# Nanobody mutations against Victivallis L-rhamnose mutarotase

Target, L-rhamnose mutarotase from Victivallis: MRNAFLLKLRPGCAEEYRRRHAAIWPDMLRALRNAGVADYTIWLDSRSGTLFAQRIVAAPERLDALRRDPVFQRWQESMAELLEPDPDGCGPSTVPLEELFHLD

Starting nanobody (both chains numbered sequentially): EVQLVESGGGLVQPGGSLRLSCAASGVTLRNYYAGWFRQAPGKGREFVATHDSSSSSGRTNYADSVKGRFTISRDNAGNSVYLQMNSLRAEDTAVYYCLFVNLASLWPGSSGSYWGQGTQVTVSS

The predicted pose of the binder on its target:
Amino acid sequence: MRNAFLLKLRPGCAEEYRRRHAAIWPDMLRALRNAGVADYTIWLDSRSGTLFAQRIVAAPERLDALRRDPVFQRWQESMAELLEPDPDGCGPSTVPLEELFHLD
Amino acid sequence: EVQLVESGGGLVQPGGSLRLSCAASGVTLRNYYAGWFRQAPGKGREFVATHDSSSSSGRTNYADSVKGRFTISRDNAGNSVYLQMNSLRAEDTAVYYCLFVNLASLWPGSSGSYWGQGTQVTVSS
Repeated sequence: MRNAFLLKLRPGCAEEYRRRHAAIWPDMLRALRNAGVADYTIWLDSRSGTLFAQRIVAAPERLDALRRDPVFQRWQESMAELLEPDPDGCGPSTVPLEELFHLD
Repeated sequence: EVQLVESGGGLVQPGGSLRLSCAASGVTLRNYYAGWFRQAPGKGREFVATHDSSSSSGRTNYADSVKGRFTISRDNAGNSVYLQMNSLRAEDTAVYYCLFVNLASLWPGSSGSYWGQGTQVTVSS
């Protein structure tokens, strides 16, 4: 199933965000693949600092294991300093998106 | 505290019908993917059906073994999910579990996915 959400970069963090994803850890890629995550794309609106993330999640029941994976947790924690925090919780602000249209 | 409660299981004859319900409390599940899984004795949990409420069309997916016989649906508030099971067969005998998954927030300390306690479905003469 397709899944999409928004994130927001902190001001001035776009280049570092790009650089860290260009050097994404091989163990992080394996963790994503093992959890059934595919076709993962992150787009940036450079004017607003908004990140648009879209991915295929083949096995939603395996995402709980990914959430607890130490590699995934370390990656998420390492990236948190670049992202606007969730004002009402822990971690980065995320905005789930509704899919309005899709053509195969 | 999030709780999922399945209901609607029971004993039914081959060719019969059952409707399973899964009610969530302690969280608003509007942006969760919902699904049903089942586990027969001595086997692992297997996928049955999913409802993608993050799509305005409400996309559904089914295991091949249940296509055309089972229908997943969700209430307007998104806090309950249903599985209508028609033309039941002996091989449908299993414990049925509902699953709700928040795919956008996998942050440590946030809620991720929730499983129900299960409801028994037995298809027998």

All structures and outcomes were computed, so the verdicts reflect predicted interface scores rather than measured affinities.

## Design 1

With p.Tyr33Lys/p.Ser56Arg/p.Pro108Ile, predicted affinity fell relative to the starting nanobody. The binder's CDR1 Tyr33 had rested against target Met1 and Asn3 and hydrogen-bonded to the Arg2 backbone. CDR2 Ser56 had paired with the target's Glu99 backbone, and CDR3 Pro108 had touched target Gln73. The mutant could not be placed reliably, leaving the cause unresolved.

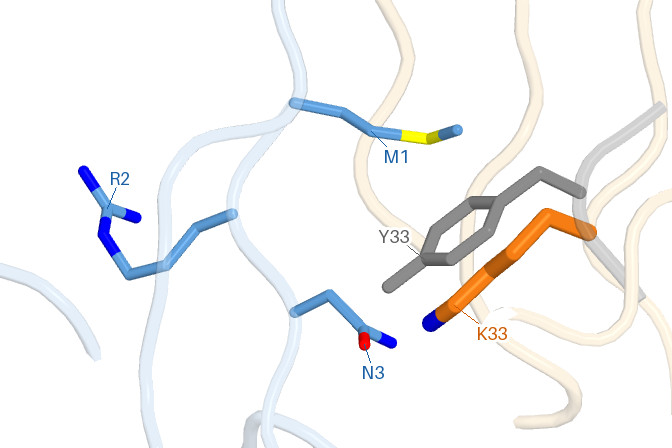
Binder p.Tyr33Lys near target Met1, Arg2 and Asn3, with the old side chain gray, the new one orange and target residues blue. These views use one predicted model apiece and draw its polar contacts as dashes; the text counts only contacts that most of the models share.

## Design 2

The predicted effect of p.Leu99Arg/p.Leu103Pro was negative. In CDR3, Leu99 had lain against target Glu61, while Leu103 had contacted target Met1, Asn3, Val57 and Leu63, its backbone bonding to Arg55. No dependable complex emerged, possibly because proline constrained the loop at this well-connected position.

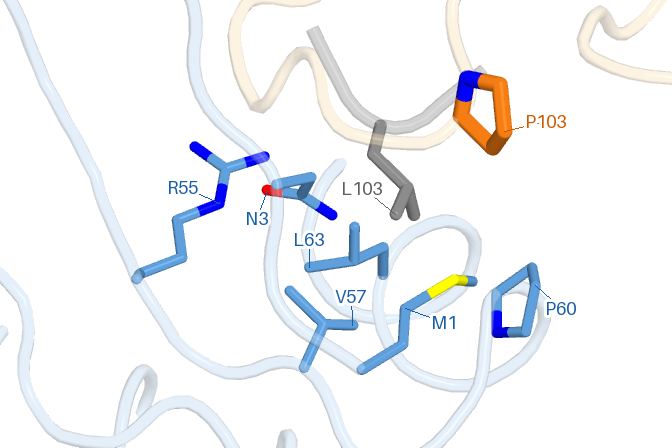
Binder p.Leu103Pro amid target Met1, Asn3, Arg55, Val57, Pro60 and Leu63.

## Design 3

Predicted binding was reduced by p.Ser54Phe/p.Val101Phe/p.Leu103Asn. The binder's Ser54 had shared a backbone hydrogen bond with target Glu99, and Val101 had only grazed target Pro60 and Leu63. The mutant's placement was uncertain; either the added aromatic bulk or a polar amide in Leu103's largely nonpolar surroundings could have been responsible.

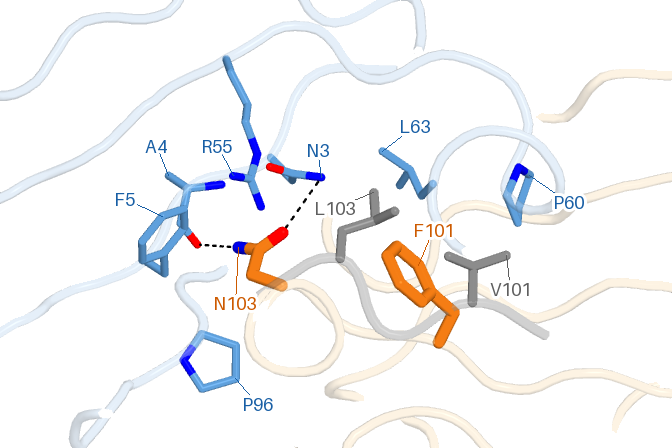
Binder p.Val101Phe/p.Leu103Asn with target Asn3, Phe5, Arg55, Leu63 and nearby residues.

## Design 4

After p.Tyr33Ile/p.Ser110Arg, predicted binding was essentially unchanged. Binder Ile33 kept only the contact with target Met1, and CDR3 Arg110 exchanged a backbone bond to target Arg67 for a salt bridge with Asp86. Binder Asn102 and Leu106 gained contacts with Arg67, while Ser56 lost some to Glu98 and Glu99. Gains and losses may have cancelled, and the starting nanobody remained the working design.

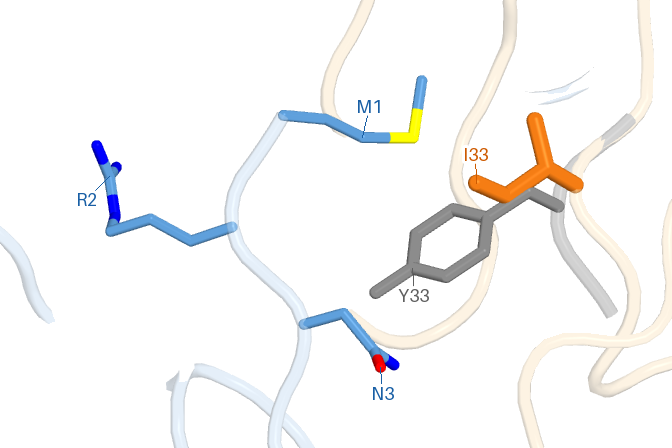
Binder p.Tyr33Ile beside target Met1, Arg2 and Asn3.

## Design 5

The single mutation p.Ser105Leu had a roughly neutral predicted effect and was not retained. CDR3 Ser105 had only brushed target Thr94, and leucine found no lasting partner, so its extra hydrophobic surface apparently went unused. Binder Trp107 also lost contact with target Cys90.

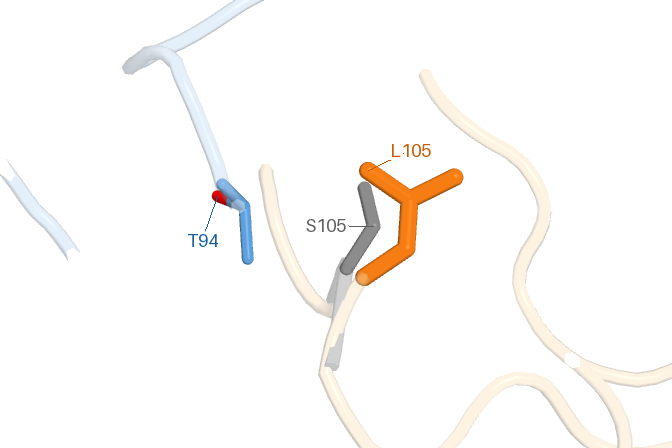
Binder p.Ser105Leu near target Thr94.

## Design 6

The combination p.Ser55Tyr/p.Arg59Gln/p.Trp107Phe was inferior by the score. Binder Ser55 had been peripheral, but CDR2 Arg59 had formed a salt bridge with target Glu99, and CDR3 Trp107 had spanned target Gln76, Glu77, Ala80 and the Cys90–Pro92 loop. Removing the charge or shrinking the ring might explain why no convincing complex was obtained.

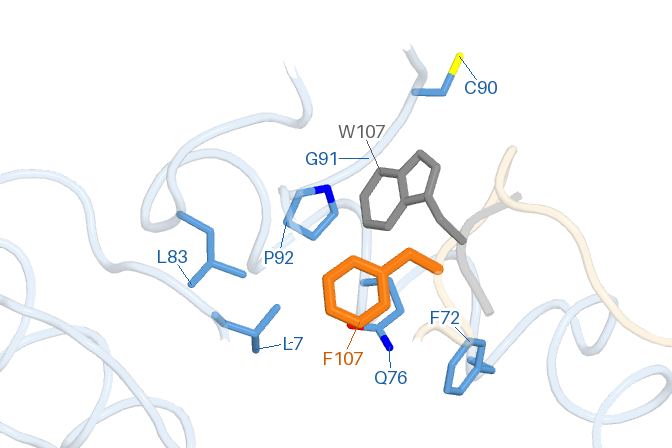
Binder p.Trp107Phe with target Phe72, Gln76, Leu83, Cys90–Pro92 and Leu7.

## Design 7

Predicted affinity fell with p.Leu103Arg/p.Ser113Asn. CDR3 Ser113 had hydrogen-bonded to target Asp64, which asparagine could in principle also do. Arginine at binder position 103 seemed the likelier problem, replacing nonpolar packing with positive charge near target Arg55, but the binding mode was too uncertain to confirm this.

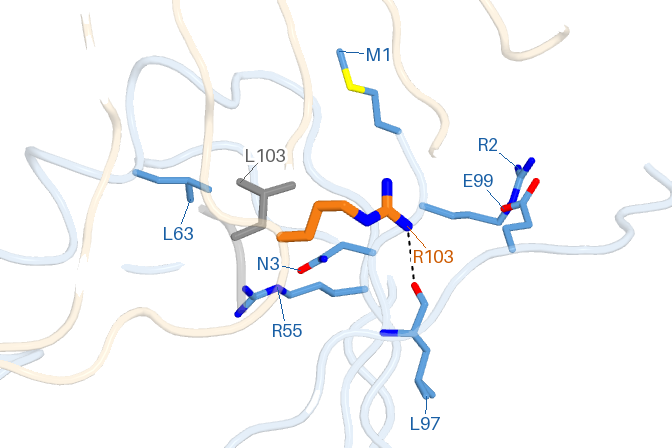
Binder p.Leu103Arg with target Met1, Asn3, Arg55, Leu63 and nearby residues.

## Design 8

For p.Ser56Lys/p.Leu106Val, the predicted effect was negative. Binder Ser56 had contacted target Glu98–Leu100, and CDR3 Leu106 had leaned on the helical target residues Leu63 and Phe72. Lysine may have disturbed the close backbone pairing despite its complementary charge, or valine may have fitted poorly; no trustworthy structure was available to decide.

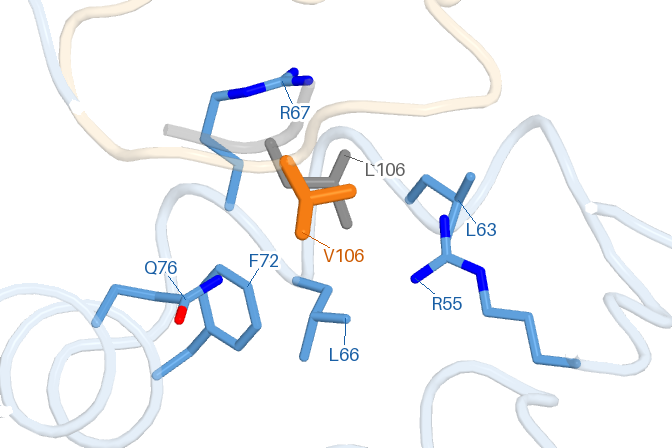
Binder p.Leu106Val with target Arg55, Leu63, Leu66, Arg67, Phe72 and Gln76.

## Design 9

Predicted affinity rose with p.Ala104Leu/p.Leu106Asp, which became the working design. CDR3 Leu104 kept alanine's contacts with target Phe5 and Pro96 and added Thr94. Binder Asp106 gave up target Leu63 but still touched Phe72 and formed salt bridges with both Arg55 and Arg67. Binder Asn102 also gained a backbone bond to Arg67. Matching two arginines with a carboxylate was a plausible source of the gain, although neither mutation was tested alone.

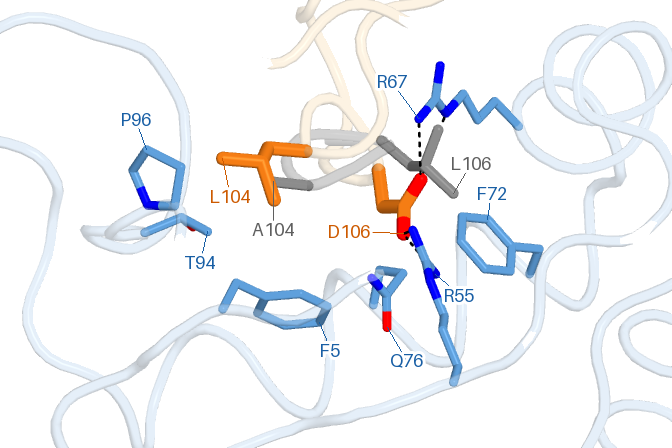
Binder p.Ala104Leu/p.Leu106Asp with target Phe5, Arg55, Arg67, Phe72, Gln76, Thr94 and Pro96.

## Design 10

The combination p.Tyr33Leu/p.Leu104Ala/p.Ser105Asn was superior by the score and was carried forward. Binder Leu33 contacted target Met1 and Pro60, as tyrosine had in Design 9, and Asn105 preserved serine's backbone bond to target Arg67. The restored Ala104 still touched target Phe5 and Pro96 and made a backbone bond to Thr94, suggesting that the larger leucine was dispensable. Binder Leu103 gained contact with target Val57 and a backbone bond to Asn3. No single mutation could be credited.

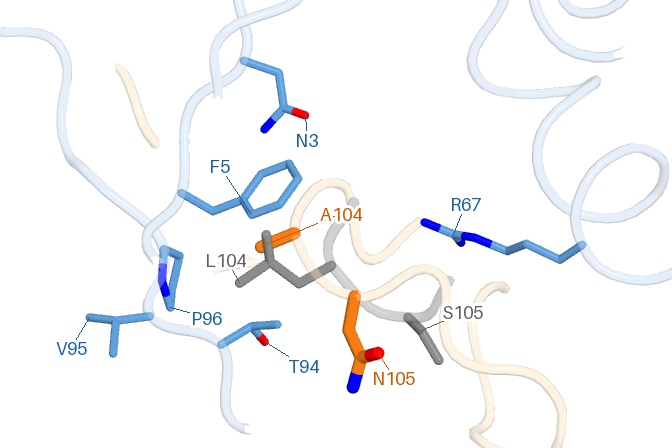
Binder p.Leu104Ala/p.Ser105Asn with target Asn3, Phe5, Arg67 and Thr94–Pro96.

## Design 11

With p.Ser56Asp/p.Leu103His, predicted binding was greatly reduced. Binder Ser56 had paired with the backbone of target Glu99, and Leu103 had nestled against target Met1, Asn3 and Val57. The mutant lacked a credible binding mode. Aspartate may have been repelled by the target's glutamates, and histidine's polar ring may have substituted poorly for leucine.

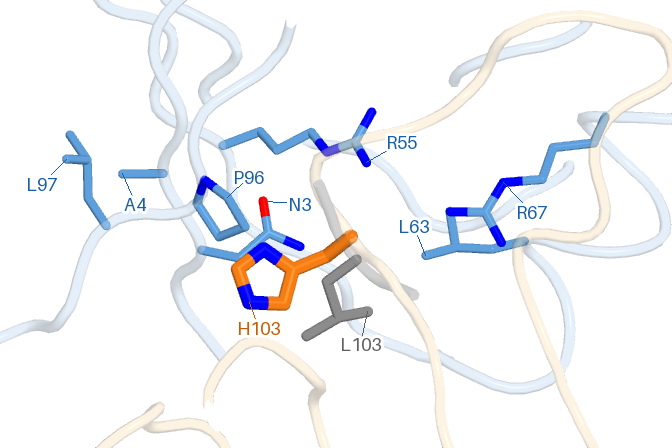
Binder p.Leu103His with target Asn3, Arg55, Leu63, Arg67 and nearby residues.

## Design 12

The predicted effect of p.Ser54Asp/p.Pro108Tyr/p.Ser113Asn was strongly negative. Binder Asp54 sat near the like-charged target Glu98, and both it and Ser56 lost their backbone bonds to Glu99. Binder Tyr108 maintained contact with target Gln73, while Asn113 engaged Asp64 and the Pro60 backbone. Repulsion at CDR2 was thus the likeliest cause, though binder Ala104 also left target Phe5 and Gly112 lost a bond to Arg67.

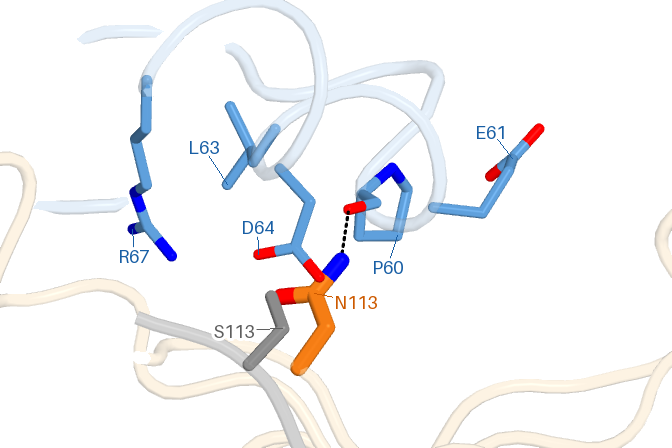
Binder p.Ser113Asn with target Pro60, Glu61, Leu63, Asp64 and Arg67.

## Design 13

Predicted affinity rose sharply with p.Pro108Leu, making this the working design. Binder Pro108 had touched target Gln73, whereas leucine made no persistent target contact. Binder Asn105 gained packing against target Thr94, but Leu103 lost its bond to Asn3 and Trp107 lost Glu77 and Cys90. These contacts did not explain the gain; releasing proline's backbone constraint may have let CDR3 settle differently.

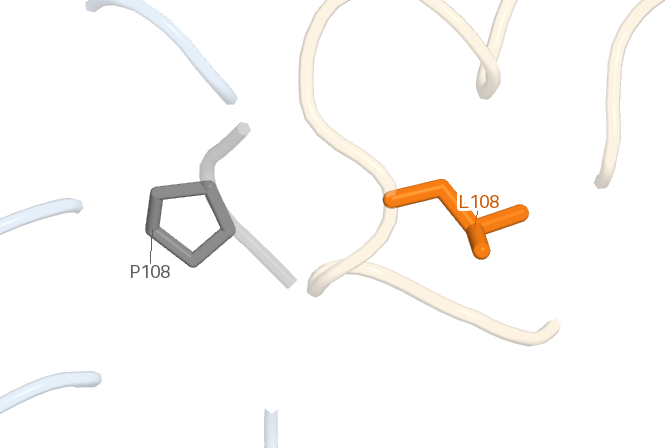
Binder p.Pro108Leu, with the old binder superimposed on the new pose and no target residue close enough to draw.

## Design 14

The mutant p.Thr50Ser/p.Ser56Asp/p.Asp106Glu was far inferior by the score. In CDR2, Ser50 lost threonine's marginal contact with target Met1, and Asp56 lost the backbone pairing with Glu99. Binder Glu106 kept target Phe72 and the Arg55 salt bridge but no longer bridged to Arg67, while Leu103 lost Val57. Both the longer acid at 106 and the new charge at 56 may have contributed.

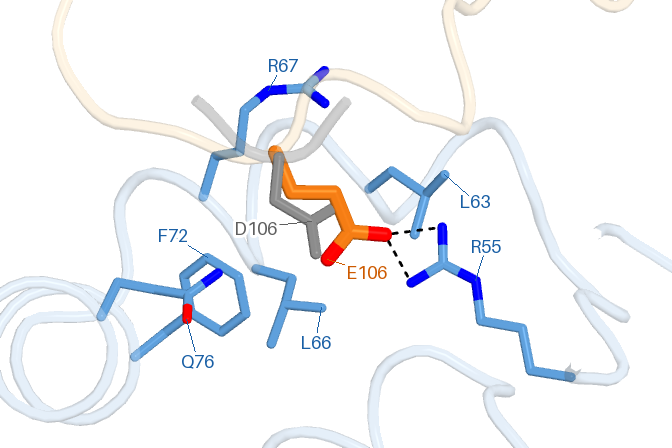
Binder p.Asp106Glu with target Arg55, Leu63, Leu66, Arg67, Phe72 and Gln76.

## Design 15

Predicted affinity fell steeply after p.Leu33Pro/p.Arg59Met. Binder Leu33 had covered target Met1 and Pro60, and Arg59 had bonded to target Glu99 and the Arg2 backbone, despite Arg2's like charge. No reliable complex was found. Methionine could not replace the salt bridge, and proline may have distorted CDR1.

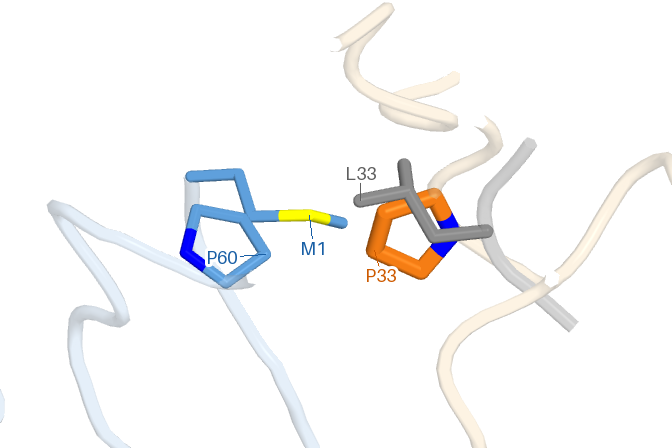
Binder p.Leu33Pro beside target Met1 and Pro60.

## Design 16

On its own, p.Leu33Asn greatly reduced predicted binding and left the binder's position uncertain. Asparagine resembles leucine in size but is polar, so the loss suggested that target Met1 and Pro60 favored a hydrophobic partner, consistent with the earlier tolerance of tyrosine and isoleucine.

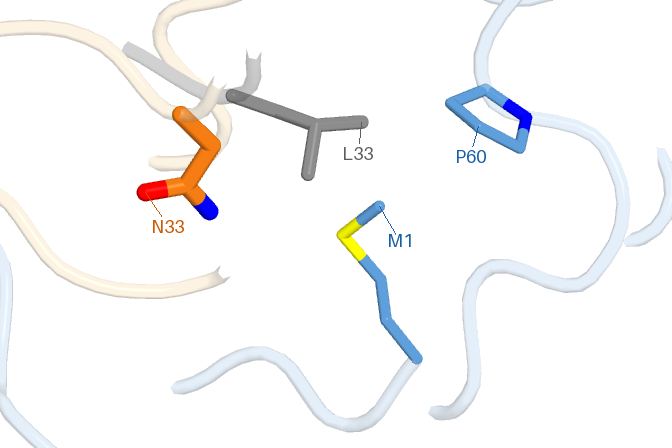
Binder p.Leu33Asn beside target Met1 and Pro60.

## Final design and target preferences

Design 13 was the best overall, with a confidently modelled interface and predicted binding far above that of the starting nanobody. Its net mutations were p.Tyr33Leu/p.Ser105Asn/p.Leu106Asp/p.Pro108Leu.

Final nanobody: EVQLVESGGGLVQPGGSLRLSCAASGVTLRNYLAGWFRQAPGKGREFVATHDSSSSSGRTNYADSVKGRFTISRDNAGNSVYLQMNSLRAEDTAVYYCLFVNLANDWLGSSGSYWGQGTQVTVSS

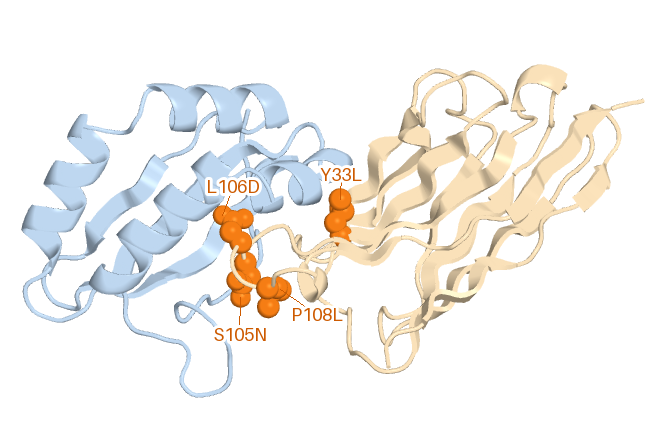
The final complex, with the target pale blue, the binder pale orange and side chains differing from the start as orange spheres.

The predictions favored an interface centered on CDR3. Binder Leu103 supplied aliphatic packing against target Met1, Asn3 and Val57, and a small Ala104 sufficed against Phe5 and Pro96. The short acid Asp106 bridged target Arg55 and Arg67, and the broad ring of Trp107 covered Gln76, Leu83, Gly91 and Pro92. Leucine was preferred to proline at binder position 108, probably indirectly. Outside CDR3, the predictions favored a hydrophobic residue at 33 against target Met1 and Pro60, serines at 54 and 56 for backbone pairing with Glu99, and Arg59 for a salt bridge with that same glutamate.

The predictions disfavored asparagine or proline at binder position 33, acid at 54, either charge at 56, loss of Arg59, polar residues or proline at 103, glutamate at 106 and a smaller ring at 107. Of these, only asparagine at 33 was tested in isolation, so the other cautions remained inferences from combined mutations.